Mutating a nanobody against a Streptomyces helix-turn-helix transcriptional regulator

Target sequence: MTTLSLMAPHVYALYREAADRRRPPVRLTLRELEVLRCVARGMTTPQIAEQLVVSRSTVRKHLENAFSRLGVSSRTAALARVFPEHDAP

Starting nanobody (the binder), numbered sequentially rather than by an antibody scheme: DVQLQASGGGSVQAGGSLRLSCVASQNLDPSAEIGWYRQVPGSQRERVALIIGELLAYAGSVEGRFTISRDNAKNSIYLQMNNLKPEDSAVYYCRAKDRGDYWGQGTQVTVSS

Structure prediction before any mutation:
Amino acid sequence: MTTLSLMAPHVYALYREAADRRRPPVRLTLRELEVLRCVARGMTTPQIAEQLVVSRSTVRKHLENAFSRLGVSSRTAALARVFPEHDAP
Amino acid sequence: DVQLQASGGGSVQAGGSLRLSCVASQNLDPSAEIGWYRQVPGSQRERVALIIGELLAYAGSVEGRFTISRDNAKNSIYLQMNNLKPEDSAVYYCRAKDRGDYWGQGTQVTVSS
């Protein structure tokens, strides 16, 4: 029984490339990017606020703006959009 | 070691455009963090624009006016600067960070009112 995980590598690569091409690049502010990097490291909002020396409400605003620009509604979706390194070999 | 060669600077009137180029001497990892920084004499070097994967990030002061891009086939990084202001005058440096941290020599941008 053949599954998608057993597809020929070149067919799988073409499928992934086509899906990736449909996503336009996202423009963030440098501060929004910095906050997302902290989230990718597993940091909580209070930890991010402490490290960046800003208020917790400022961190939340950056996240809200970043989610809006990325067209996502969760941290997991945001990280997948910004840091797609999990698709690399 | 990777060498980065920046070019495209010059003098322009306010409202004008310039395109900066940065050519790497070797292929850069497609996932490398690349970008442009700028420095006014007497100040610290500041980030202007970055590419990380499919993400573009800009300083708020240049958003909507500057566009960063890369051409992996040409080992080149670009910064399109539109609607330039005197405050944009600086030496612009390209940077690439993959396994090492590499800086270009800089190119002067001067915007007169």
């Amino acid at each position: 029984m053949t599954t998608l995980s057993l597809m020929a590598p070149h067919v799988y690569a073409l499928y992934r490339e086509a899906a990736d091409r449909r996503r336009p690049p996202v423009r963030l502010t440098l501060r929004e990017l910095e906050v997302l990097r902290c989230v990718a490291r597993g940091m909580t909002t209070p930890q991010i606020a402490e490290q960046l020396v800003v208020s917790r409400s400022t961190v939340r605003k950056h996240l809200e703006n970043a989610f809006s620009r990325l067209g996502v509604s969760s941290r997991t979706a945001a990280l997948a959009r910004v840091f797609p390194e999990h698709d690399a070999p | 070691d990777v060498q980065l060669q920046a070019s495209g600077g010059g003098s322009v009137q306010a409202g004008g455009s310039l395109r900066l180029s940065c050519v790497a001497s070797q292929n850069l990892d497609p996932s490398a963090e690349i970008g442009w920084y700028r420095q006014v004499p007497g100040s610290q070097r500041e980030r202007v624009a970055l590419i990380i994967g499919e993400l573009l990030a800009y300083a708020g002061s240049v958003e909507g006016r500057f566009t960063i891009s890369r051409d992996n086939a040409k080992n080149s990084i670009y910064l399109q600067m539109n609607n330039l202001k005197p405050e944009d005058s600086a030496v612009y440096y390209c940077r690439a960070k993959d396994r090492g941290d590499y800086w270009g020599q800089g190119t002067q941008v001067t915007v007169s009112s």

All structures and binding effects below are computer predictions, not laboratory measurements.

1. Binder K97, in CDR3, has no steady contact with the target. Is the K97E mutant predicted to bind better or worse than the reference, our best design so far? Result: Neither; about the same. E97 also makes no lasting contact, which probably explains why reversing the charge matters little. The starting design remains the reference.

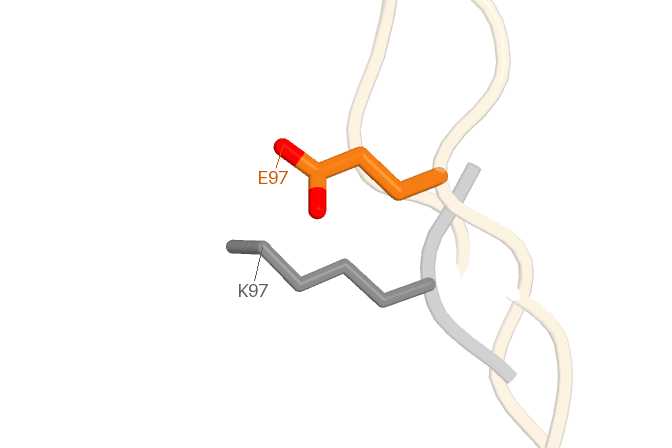
K97E, with the old side chain gray and the new one orange; target residues, blue in these close-ups, are too distant to appear here. Here and below, any dashes link polar atoms that lie close in one sampled model; the discussion ignores those that don't recur across predictions.

2. Binder G53, in CDR2, also lacks a steady contact. Does G53N reduce predicted affinity? Result: No, it leaves it about as is. N53 rests against target P84, apparently for little gain, and is not kept.

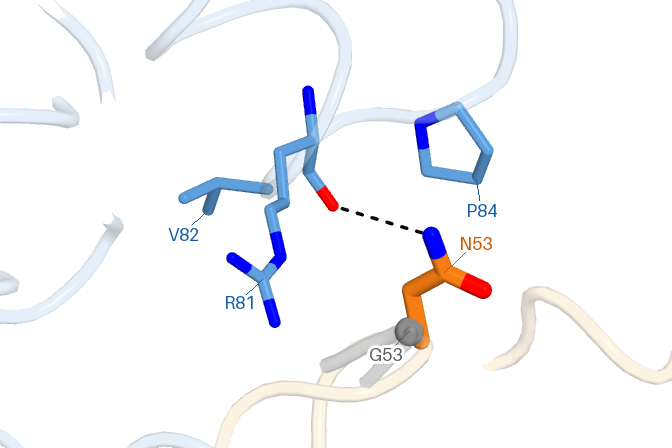
G53N near target R81, V82 and P84, with the old binder laid onto the new pose.

3. Binder S31, in CDR1, has no steady contact. In CDR2, I52 touches target L33, and L55 touches target L28, L33 and V82. Do S31F, I52R and L55I together strengthen predicted binding? Result: Yes, greatly, and this mutant becomes the reference. F31 meets target P84. R52 hydrogen-bonds to the target's V82 backbone and lies against F83, while I55 nestles among target V26, L28 and V82. Binder Y58 loses its contact with target R27. The added polar anchor and rearranged hydrophobic packing may both help, but no single mutation can take the credit.

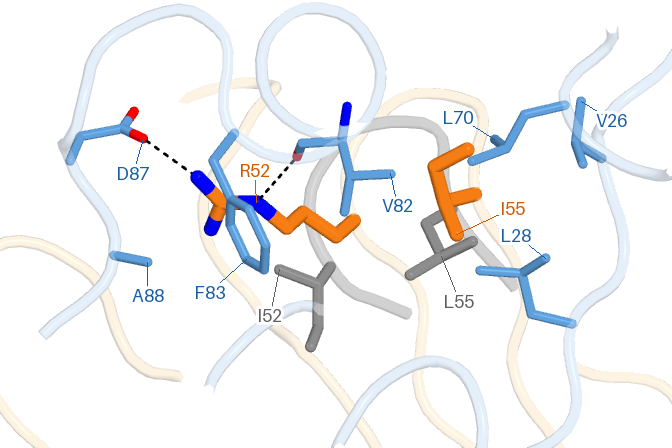
L55I and I52R with target V26, L28, L70, V82, F83, D87 and A88.

4. Binder R52 now holds the target's V82 backbone and touches F83. Any predicted binding penalty from R52H? Result: None, and no bonus either. H52 preserves those interactions, packs against target V82 and hydrogen-bonds to target E85. Its polar ring seems an adequate substitute, but the reference keeps arginine.

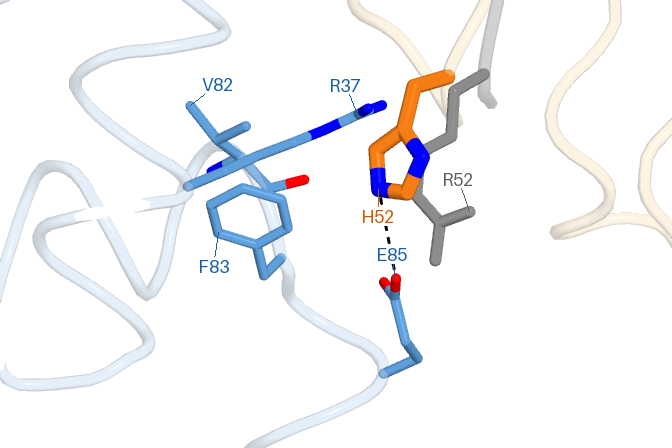
R52H near target R37, V82, F83 and E85, with the old binder laid onto the new pose.

5. Binder E54, in CDR2, forms a salt bridge with target R81 and a backbone hydrogen bond with target V26. Does E54G gain or lose predicted affinity? Result: Neither; affinity is roughly conserved, and the reference stands. The backbone bond survives, binder F31 picks up target R16 and D20, and binder I55 reaches target R81. Either the salt bridge is worth little or these contacts offset its loss.

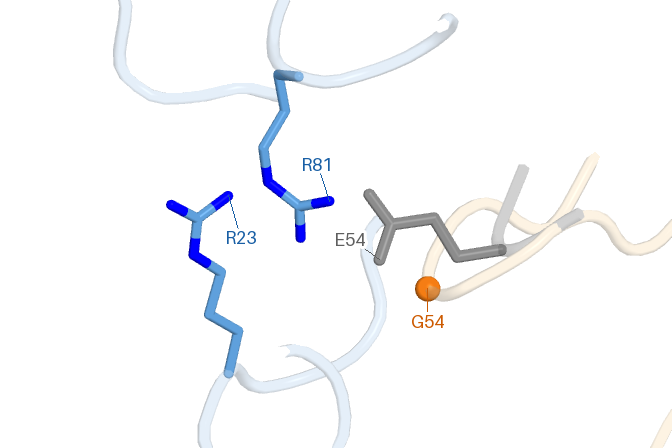
E54G with target R23 and R81.

6. Back to binder R52, set against target V82 and F83: is R52K expected to strengthen, weaken or preserve binding? Result: It preserves it, by this estimate. K52 gives up the bond to the V82 backbone, but still touches F83 and forms a salt bridge with target E85. One polar attachment appears to replace another. R52 stays.

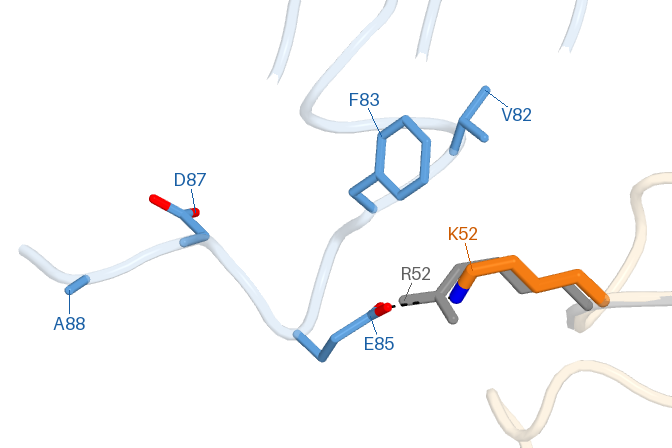
R52K with target V82, F83, E85, D87 and A88.

7. Binder I55 sits among target V26, L28 and V82. Would the I55P mutant be predicted to bind better or worse? Result: Far worse than the reference, so it is dropped. The model cannot place it on the target reliably. Proline may fill this hydrophobic patch poorly, and its ring may distort the CDR2 backbone where it pairs with the target's strand.

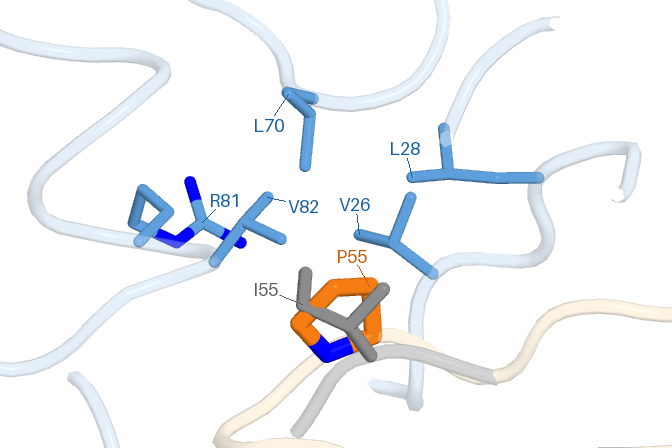
I55P with target V26, L28, L70, R81 and V82.

8. Binder E54 bonds to target V26 and R81, A57 in CDR2 touches target L30 and L33, and K97 has no steady partner. Does combining E54W, A57L and K97I reduce predicted affinity? Result: Yes, sharply, and none is kept. No dependable bound structure emerges. A bulky tryptophan could crowd the interface, but the mutations' effects cannot be separated.

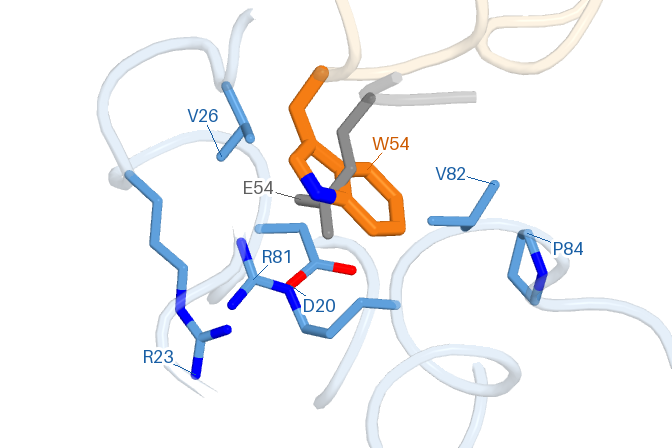
E54W with target D20, R23, V26, R81, V82 and P84.

9. Binder E54 pairs with target R81 through its side chain and with V26 through its backbone. Does E54A strengthen predicted binding? Result: No, binding stays about the same, and E54 remains. Alanine retains only the backbone bond. Together with E54G, this suggests that the salt bridge is dispensable.

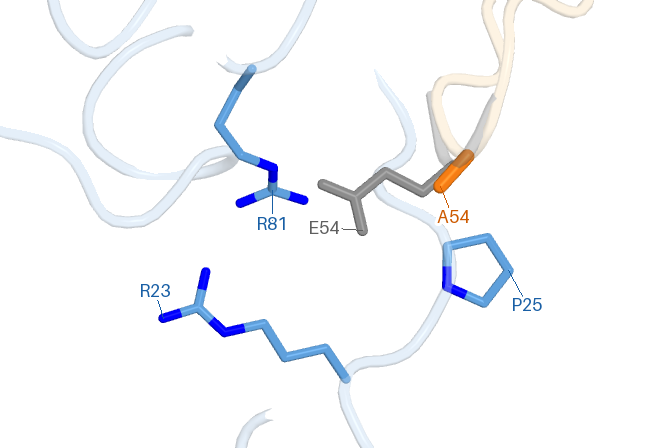
E54A with target R23, P25 and R81.

10. Binder A57 offers just a methyl group to target L30 and L33. Any predicted penalty from A57F? Result: None; it's a bonus, and this mutant becomes the reference. F57 touches target L28 as well as L30 and L33, so the ring probably covers hydrophobic surface that alanine leaves open. Binder I55 gains contact with target R81 and Y58 regains target R27, although E54 loses its backbone bond to target V26.

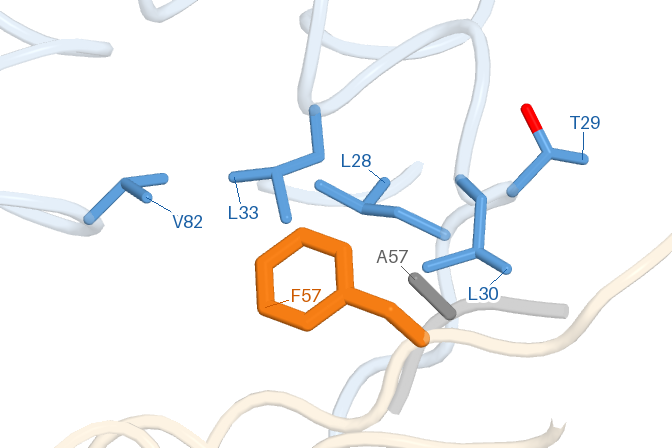
A57F with target L28, T29, L30, L33 and V82.

11. Binder Y58, in CDR2, leans on target R27 and makes backbone hydrogen bonds with target L28 and L30. Does Y58L gain or lose predicted affinity? Result: Neither; it is roughly conserved. L58 keeps the backbone bonds without touching R27, and binder I55 loses target R81. The main chain seems to matter more here than the ring. Y58 stays.

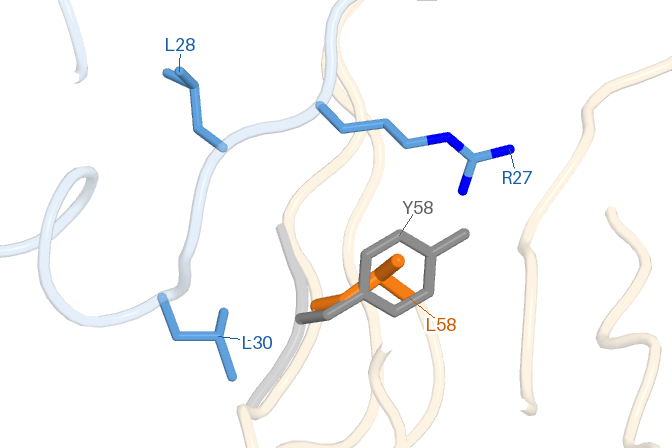
Y58L with target R27, L28 and L30.

12. Binder L56, in CDR2, packs against target P25 and R27, and its backbone bonds to target V26 and L28. Is L56I expected to strengthen, weaken or preserve binding? Result: It weakens it greatly, by this estimate, so L56 stays. I56 retains P25 and the backbone bonds but loses R27. Binder I55 loses target R81, and binder R52 comes near the like-charged target R37. Isoleucine branches closer to the backbone and may fit less well, though these modest shifts do not fully explain so large a drop.

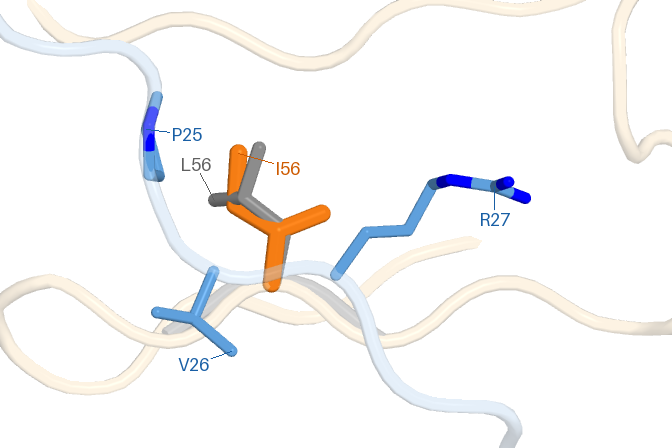
L56I with target P25, V26 and R27.

13. In the current reference, binder R52 forms a salt bridge with target E85 alongside its V82 and F83 contacts. Is the R52N mutant predicted to bind better or worse? Result: Far worse, and it is discarded. Its position on the target is uncertain. Asparagine is polar, but perhaps too short, and unable to carry the charge that would attract E85.

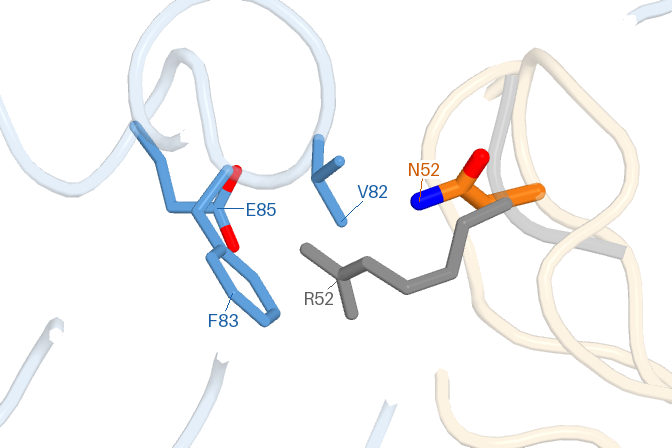
R52N near target V82, F83 and E85, with the mutant laid onto the earlier design's pose.

14. Binder P30 and I34, both in CDR1, lack steady contacts, while R52 engages target V82, F83 and E85. Do P30R, I34L and R52G together reduce predicted affinity? Result: Yes, severely, and the set is rejected. The model finds no convincing complex. Removing the arginine side chain at 52 is a plausible cause, but this mutant does not isolate it.

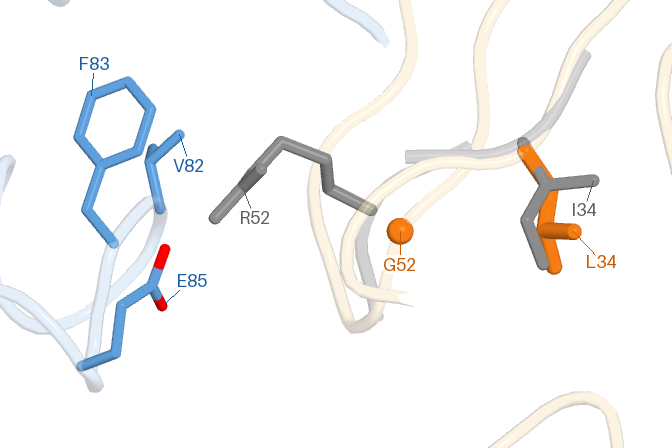
R52G and I34L with target V82, F83 and E85, the mutant laid onto the earlier design's pose.

15. Binder P30 has no steady partner on the target. Does P30R alone strengthen predicted binding? Result: Yes, and it becomes the reference. R30 makes no steady contact either, binder F31 loses target P84, and binder R52 comes near target R37. These contacts do not explain the gain; replacing proline might let CDR1 settle differently. The previous mutant's loss now points toward R52G, I34L or the combination.

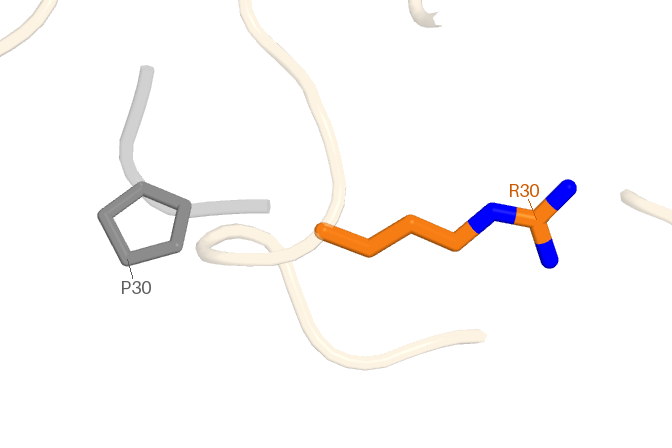
P30R, with the old binder laid onto the new pose and no target residue near enough to draw.

16. Binder R52 engages target V82, F83 and E85, despite the positive charge of target R37 nearby. Any predicted penalty from R52Y? Result: Yes, a large one, so R52 stays. No trustworthy binding arrangement is found. Tyrosine lacks the positive charge, and its large, rigid ring may not fit where histidine's smaller one does.

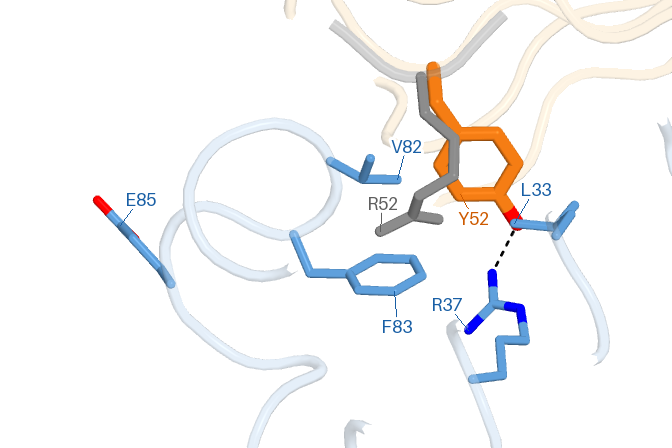
R52Y with target L33, R37, V82, F83 and E85.

17. Binder R52 makes its polar links to the target's V82 backbone and E85. Does R52L gain or lose predicted affinity? Result: It loses affinity and is not kept. L52 packs against target L33 and F83, and binder F57 reaches target V82. Hydrophobic contact apparently cannot repay the lost hydrogen bond and salt bridge, even with the like charge near R37 removed.

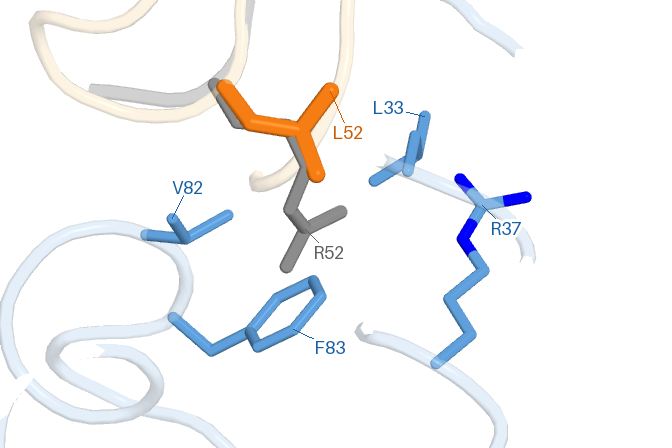
R52L near target L33, R37, V82 and F83, with the old binder laid onto the new pose.

The best design is mutant 15, carrying P30R, S31F, I52R, L55I and A57F. It is predicted to bind far better than the start, with a confidently modelled interface.

Final sequence: DVQLQASGGGSVQAGGSLRLSCVASQNLDRFAEIGWYRQVPGSQRERVALIRGEILFYAGSVEGRFTISRDNAKNSIYLQMNNLKPEDSAVYYCRAKDRGDYWGQGTQVTVSS

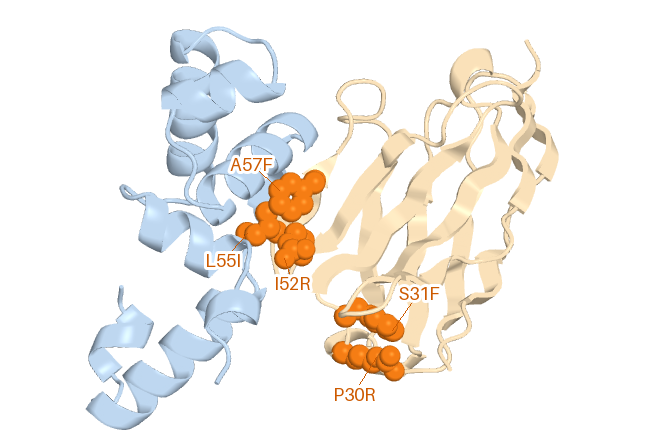
The final complex, with the target pale blue, the binder pale orange and side chains that differ from the start as orange spheres.

The predictions favor a binder whose CDR2 runs along the target's strand, with positions 56 and 58 making backbone hydrogen bonds to target V26, L28 and L30. Hydrophobic side chains flank this pairing: isoleucine at 55 against target V26, L28, L70, R81 and V82, leucine at 56 against P25, and phenylalanine at 57 against L28, L30 and L33. Binder E33 and framework R47 form salt bridges with target R37 and E34 respectively, though neither is tested by mutation.

At binder position 52, the predictions favor a side chain that lies against target F83 while donating a hydrogen bond or positive charge to the V82 backbone or E85. Arginine, lysine and histidine serve about equally. Arginine is preferred to proline at 30, for unclear reasons, and binder positions 53, 54, 58 and 97 tolerate the single mutations tried. The predictions argue against proline at 55, isoleucine at 56, and asparagine, tyrosine or leucine at 52.